# Mutating a minibinder against Chryseobacterium DinB

The target was the damage-inducible protein DinB from Chryseobacterium.

Target sequence: MATTLIKDIIRQIHDLHDGDLWLDETFAKKIDQVNEIQAFTRPLPDLHSPAELLSHLIVWRRAVMGRLNGQVVRLELDDPSNWKTNDELRLAGWEALKKDFYQSKQEIIDLLNDKDDDYLDTFSVDYEKDFRYFLQGLVHHDLYHLGQLGISVKYLKK

Starting binder sequence: MTEEELLELARQIVPPEEYRRLAREFRKLQRRRDEADPDDPAEREIAESRLSLGIAMVQMAIAANL

Here is the predicted structure of the unmutated complex.
């Protein structure tokens, strides 16, 4: 069975983290610029800290993975886990959060590595969308918050 | 908003060196879409997906510089 589409999705996920083409500002580059004090600091009251953004991304990545594994997943916008507080996140620490963030990326890649393109046409039973929809959504959601992370890091270095 | 209108907005707002790099990469994605074999659905899907991501990247560069 063809794997061309699955491999391209894996490459897109990889490029956001360690990108080699045109996006100079990958997750790895932005995260490396953040020290532990900055990690839990909101650059402005209405903007999220680096830690809040990474935690939010981890939660949504694992929600997508749950659907890809045939689970019923319910994560509402007002769920407390969607946006954990900096005080909560500081308890585990910045190094642990970074490790979990990169692990969540690797978990997605590992799940996809043995799939073919037909897998993308599988429908979630609880949301009536196919796995293509969820994986494209995951890539775009990662990118969206990478942009926010870039802004936050830029402001925190001022 | 068309792709060309989006690039023009980016040219006006994004710092020139950053814009030139962004535009160069965005143009590569446009060429890949335009050159994709119409009889190869996977090639077309990849080209469209990459261009969609590129559109989002340009939008974010604009937003970061407002």

Every structure and binding outcome described here was computed rather than measured.

## R21->F and L29->I

The starting binder served as the first template. In its second helix, R21 formed a salt bridge with target D24, and L29 rested against target W22. With R21->F and L29->I, predicted affinity fell, so the template was kept. The mutant could not be placed reliably on the target. Phenylalanine cannot form a salt bridge, but the reshaped side chain at 29 may also have mattered.

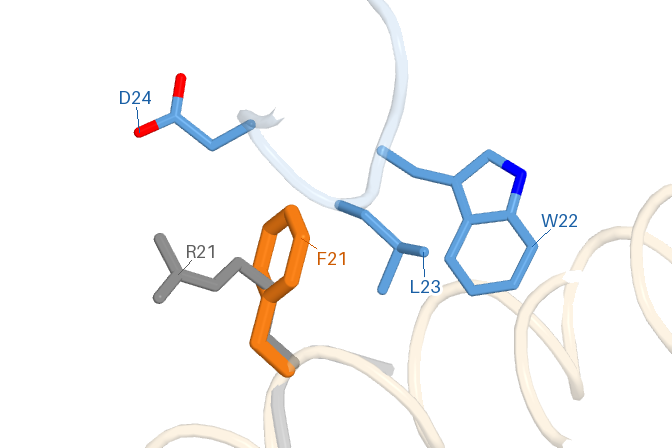
R21->F near target W22, L23 and D24, with the old side chain in gray, the new one in orange and target residues in blue. Only one of the repeated predictions is pictured each time, with dashes for its possible hydrogen bonds; the description keeps to bonds found in a majority of the models.

## L53->K and M57->Q

In the binder's third helix, L53 touched target V139 and L143, while M57 lay against target W22, L23 and L143. The prediction for L53->K with M57->Q was far worse binding, and no convincing bound structure emerged. Burying charged or polar groups among nonpolar ones strips them of water without compensation, which probably hurt here.

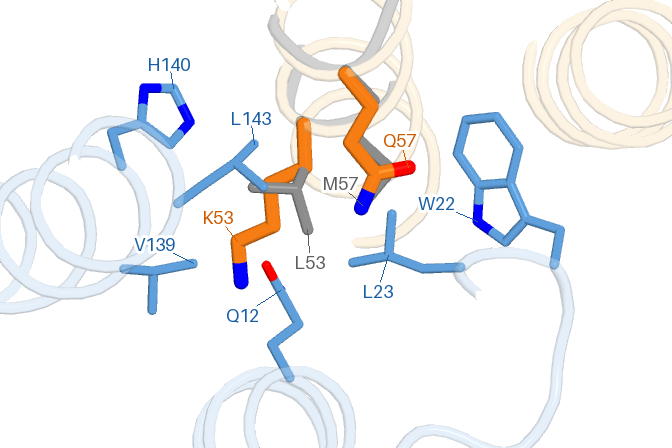
L53->K and M57->Q laid onto the template's pose, near target W22, L23, V139 and L143.

## R50->N and M60->F

On the same helix, binder R50 paired with target D8 and leaned on Q12, while binder M60 covered target L143 and G147. The mutant carrying R50->N and M60->F fell far short of the template in predicted binding, and its placement was uncertain. Either the lost charge or a rigid ring crowding the target helix could have been responsible.

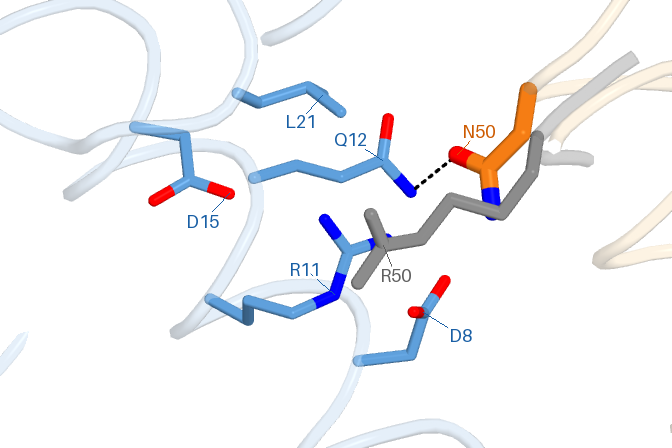
R50->N near target D8, R11, Q12 and D15.

## S49->P and R50->K

Binder S49 hydrogen-bonded to target Q12, beside the salt bridge from binder R50 to target D8. The bottom line on S49->P with R50->K was much poorer predicted binding, with no dependable model of the complex. Proline lacks the backbone NH that a helix needs, making it the natural suspect. Lysine, however, keeps arginine's charge without its reach or geometry, and it may have shared the blame.

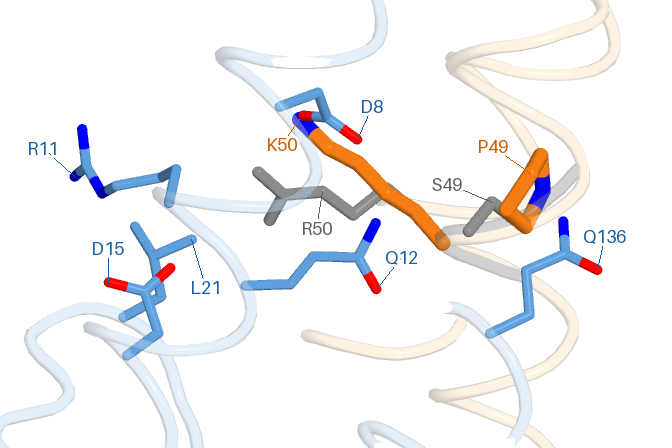
S49->P and R50->K laid onto the template's pose, near target D8, Q12 and Q136.

## A56->M and A64->R

In the third helix, binder A56 only grazed target L143, and binder A64 sat against target I151. The computed effect of A56->M with A64->R was favorable, and this mutant became the template.

M56 reached target H140, L143 and Y144. R64 formed a salt bridge with the target's E25 and a backbone hydrogen bond with its K154. Elsewhere, binder L53 picked up target Q12 and H140, while binder E45 lost its packing against target R132. The longer side chains plausibly used surface that alanine could not reach, though neither was tested alone.

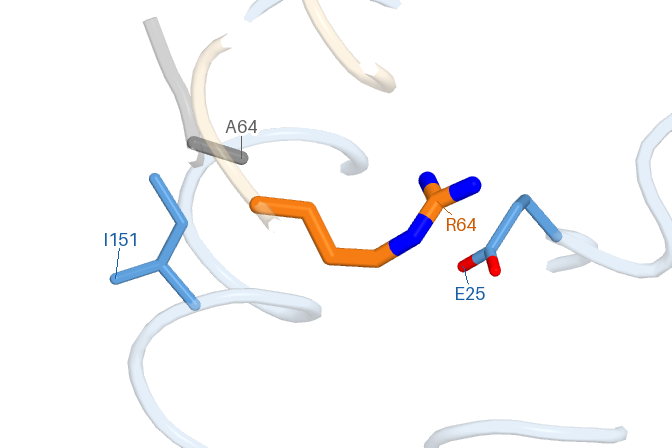
A64->R near target E25 and I151.

## K28->A

Binder K28, in the second helix, had no lasting contact with the target. As a result of K28->A, predicted affinity was neither clearly gained nor lost, and the template kept its lysine. Alanine found no steady partner either, suggesting that this position contributed little to the interface.

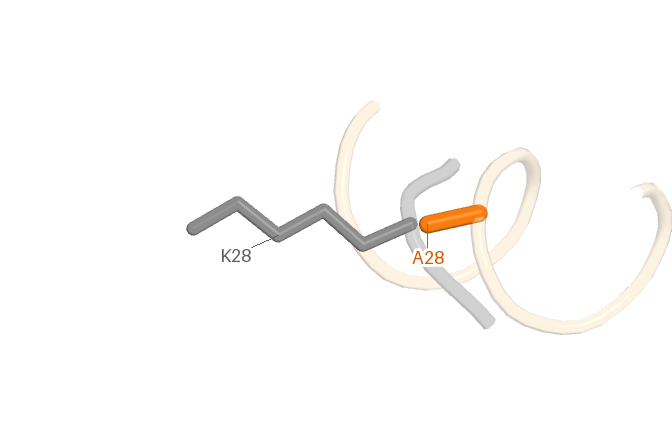
K28->A, with no target residue close enough to be drawn.

## R50->E and M56->I

Binder R50 bridged to target D8 and touched Q12, but also lay near the target's positively charged R11. Binder M56 contacted target H140, L143 and Y144. For R50->E with M56->I, the computed verdict was far worse binding, and the complex could not be modelled with confidence.

Glutamate might have suited R11, but it would repel D8, so a charge reversal has to be weighed against every neighbor. The shorter, branched isoleucine may also have given up methionine's packing.

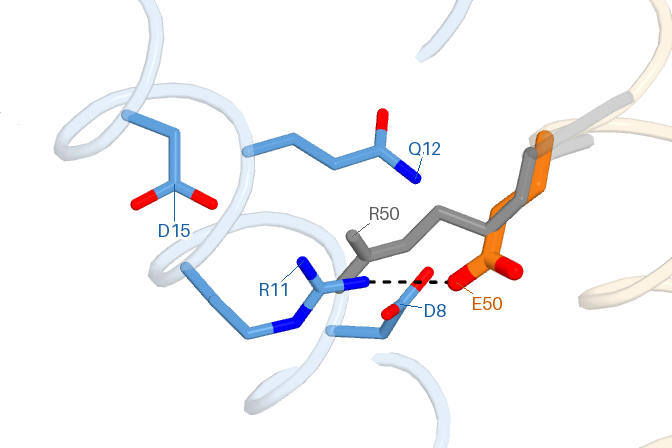
R50->E near target D8, R11, Q12 and D15.

## M60->I

In the template, binder M60 lay across target L143, L146 and G147. The M60->I mutant outperformed the template in predicted binding and replaced it.

I60 kept target L143 and G147 and exchanged L146 for L23, while binder E45 again packed against target R132. Because this mutation came alone, the gain could be assigned to it. A compact, less flexible hydrophobic side chain probably fitted better over the target's glycine, where the helix backbone is exposed.

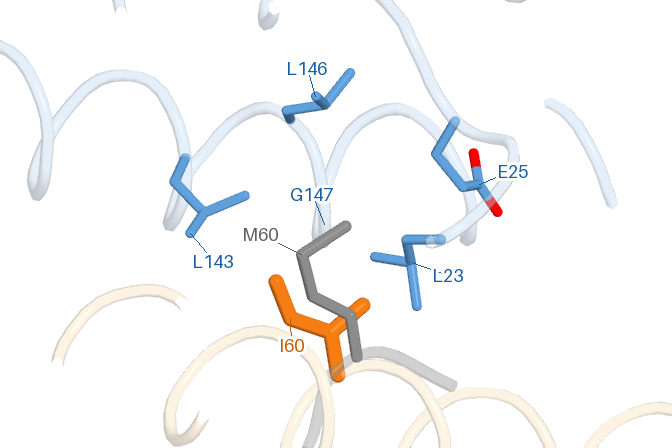
M60->I near target L23, L143, L146 and G147.

## S52->R and L53->A

Midway along the third helix, binder S52 brushed target H140, and binder L53 contacted target Q12, V139, H140 and L143. Taken together, S52->R and L53->A gave much poorer predicted binding and were dropped.

R52 settled against target H140, and binder S49 hydrogen-bonded to target Q12, but A53 scarcely reached the target. The added contacts apparently could not make up for lost central packing, although arginine may have carried its own cost.

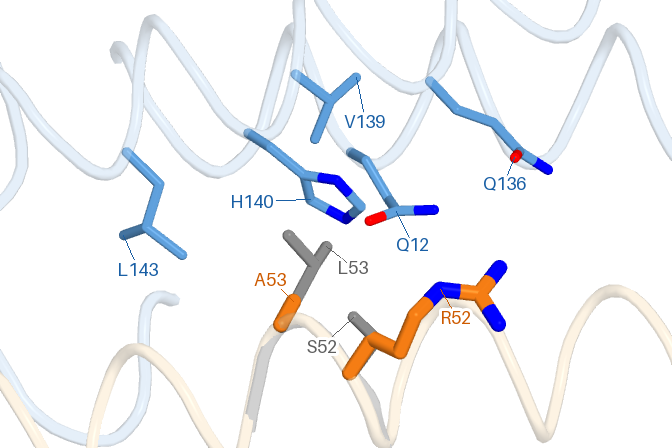
S52->R and L53->A near target Q12, V139, H140 and L143.

## P15->G and S52->A

Binder P15 sat in a loop without a steady target partner, and binder S52 only skimmed target H140. The predicted effect of P15->G with S52->A was essentially nil, so the template stayed. Neither new residue held a contact with the target, consistent with there having been little to lose.

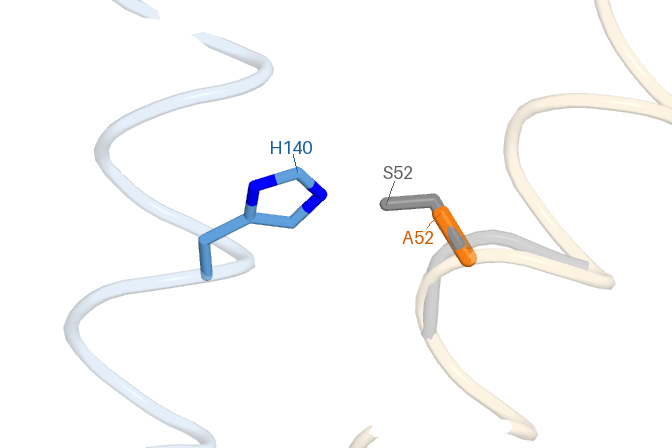
S52->A beside target H140.

## G54->L

Binder G54, in the third helix, made only glancing contact with target W22. As a result of G54->L, predicted affinity declined, and glycine was retained.

Leucine did pack against W22, and binder S49 gained a hydrogen bond to target Q12, but binder L53 lost its contact with Q12. These changes did not clearly explain the decline. Perhaps the added bulk shifted how the helix sat.

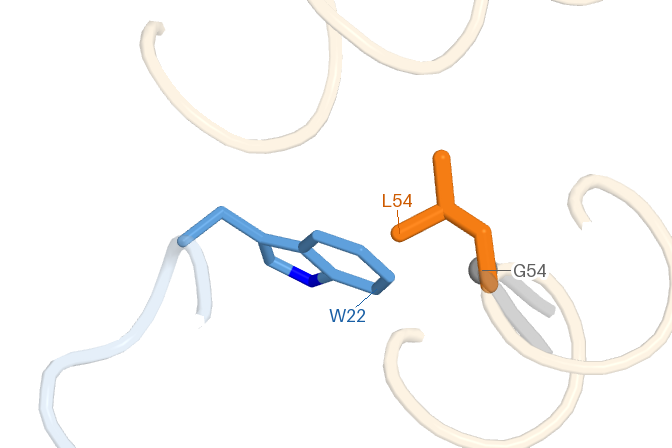
G54->L beside target W22.

## L22->Y and I60->D

Binder L22, in the second helix, touched target W22, while binder I60 covered target L23, L143 and G147. The call on L22->Y with I60->D was worse predicted binding, and neither was kept.

Y22 reached target W22 and L23, but D60 retained only G147, and binder R50 came close to the like charge of target R11. Putting a carboxylate on a nonpolar patch was the likelier problem, though the tyrosine's effect could not be separated.

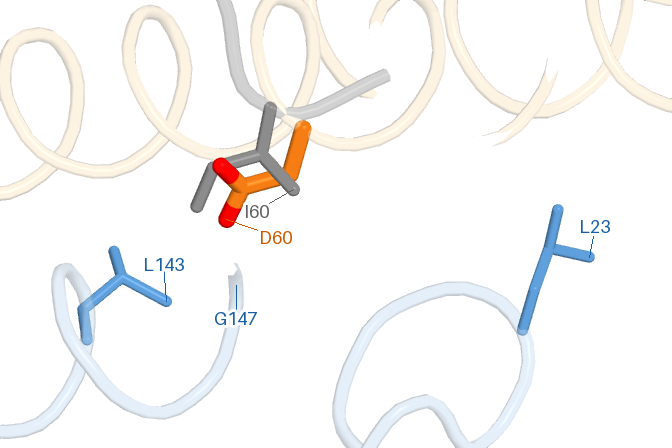
I60->D near target L23, L143 and G147.

## R21->N and E25->T

In this template, binder R21 and E25 both pressed on target W22 from the second helix, and R21 also hydrogen-bonded to its backbone. The mutant with R21->N and E25->T trailed the template by a wide margin in predicted binding.

N21 merely grazed target L23, T25 hardly met target L21, and binder M57 lost target L23. The shorter side chains seemed unable to hold this target loop. Long charged residues can supply packing through their carbon chains as well as charge at their tips.

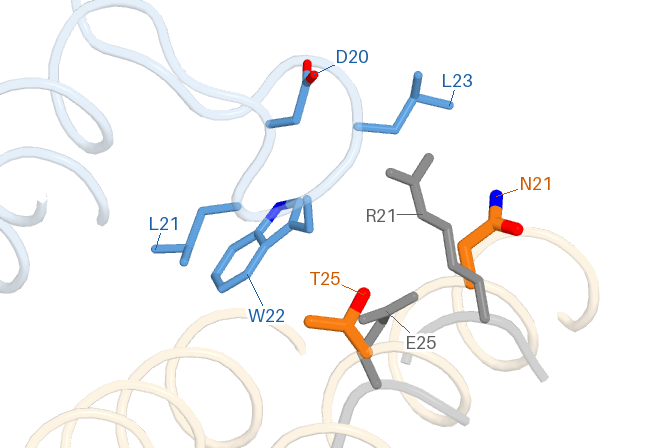
R21->N and E25->T near target D20, L21, W22 and L23.

## L53->V and R64->Y

Binder L53 touched target Q12, V139, H140 and L143. Binder R64 had a salt bridge with target E25 and backbone hydrogen bonds involving target L23 and K154. On balance, L53->V with R64->Y improved predicted binding, and this mutant became the template.

V53 packed only against target L143, while Y64 lay on target G150 and K154 and kept the backbone bond to K154. Binder S49 gained hydrogen bonds to target Q12 and Q136. Valine may have let the helix settle while preserving a nonpolar contact, and the flat ring may have suited the surface over G150. Neither mutation could be credited alone.

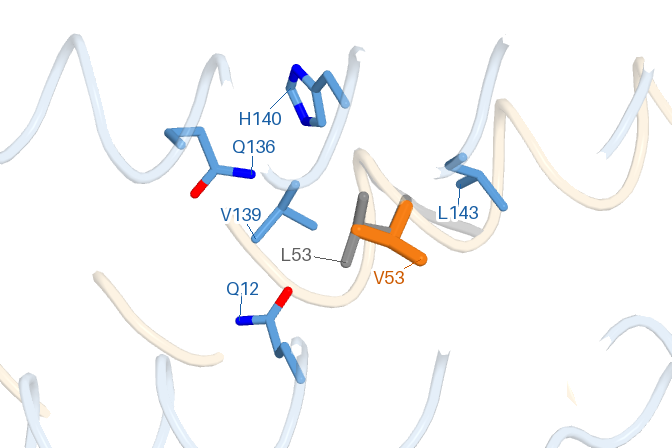
L53->V near target Q12, Q136, V139, H140 and L143.

## E25->D and Y64->L

Binder E25 rested on target W22, and binder Y64 on target G150 and K154. The computed effect of E25->D with Y64->L was strongly unfavorable, leaving the template unchanged.

D25 still touched W22, and L64 met target G150 and I151 while keeping the backbone bond to K154. Binder M57 lost target L21. Such modest changes in contacts did not readily account for so large a drop.

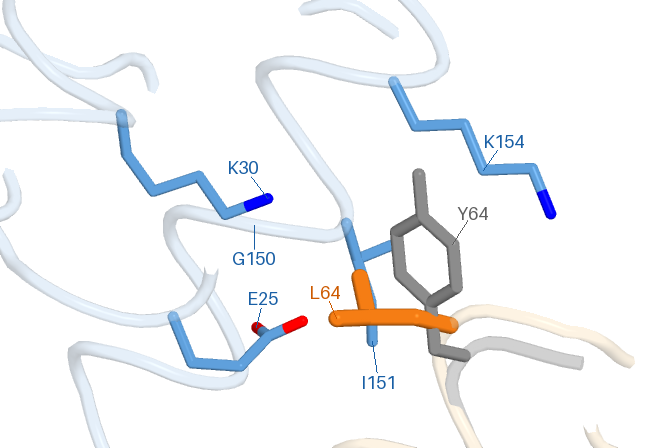
Y64->L near target G150, I151 and K154.

## L22->V

Binder L22 now contacted both W22 and L23 of the target. After L22->V, predicted affinity was about the same, and the template kept leucine. Valine held on to W22 but not L23, suggesting that the second contact mattered little at this position.

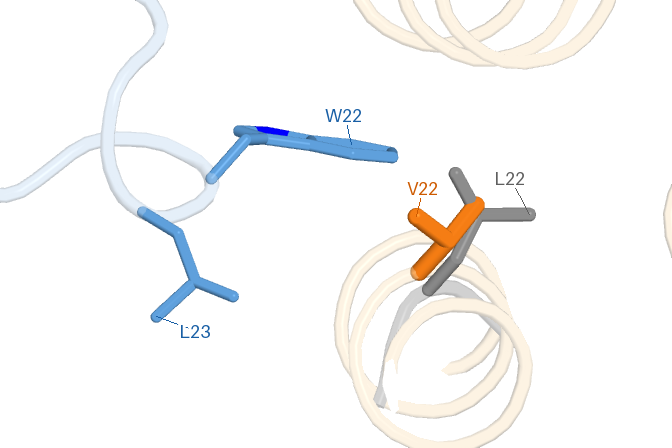
L22->V near target W22 and L23.

## The best design and what the predictions favored

The best design carried L53->V, A56->M, M60->I and A64->Y relative to the start, and its predicted binding was far better.

Final sequence: MTEEELLELARQIVPPEEYRRLAREFRKLQRRRDEADPDDPAEREIAESRLSVGIMMVQIAIAYNL

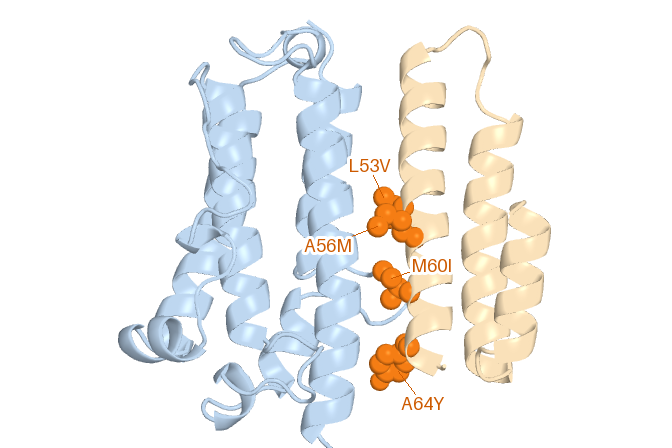
The final complex, with the target in pale blue, the binder in pale orange and side chains that differ from the start as orange spheres.

The predictions favored a nonpolar face on the binder's third helix, centered on target L143. It had a medium-sized hydrophobic residue at 53, long methionines at 56 and 57, and a compact isoleucine at 60, the only improvement shown in isolation. At one end of this face, tyrosine at 64 covered target G150 and K154. At the other, binder S49 hydrogen-bonded to target Q12 and Q136, binder R50 and E45 paired with target D8 and R132 respectively, and binder A42 and I46 met target T4 and L5. On the second helix, the models favored long side chains at 21 and 25 near target W22, with leucine or valine at 22.

Changes at binder positions 15 and 28, and alanine at 52, were tolerated, whereas leucine at 54 was disfavored. With the caution due to paired mutations, the predictions also argued against charged or polar groups in the nonpolar center, alanine at 53, proline within the third helix, replacing R50, and shortening the side chains at 21 and 25.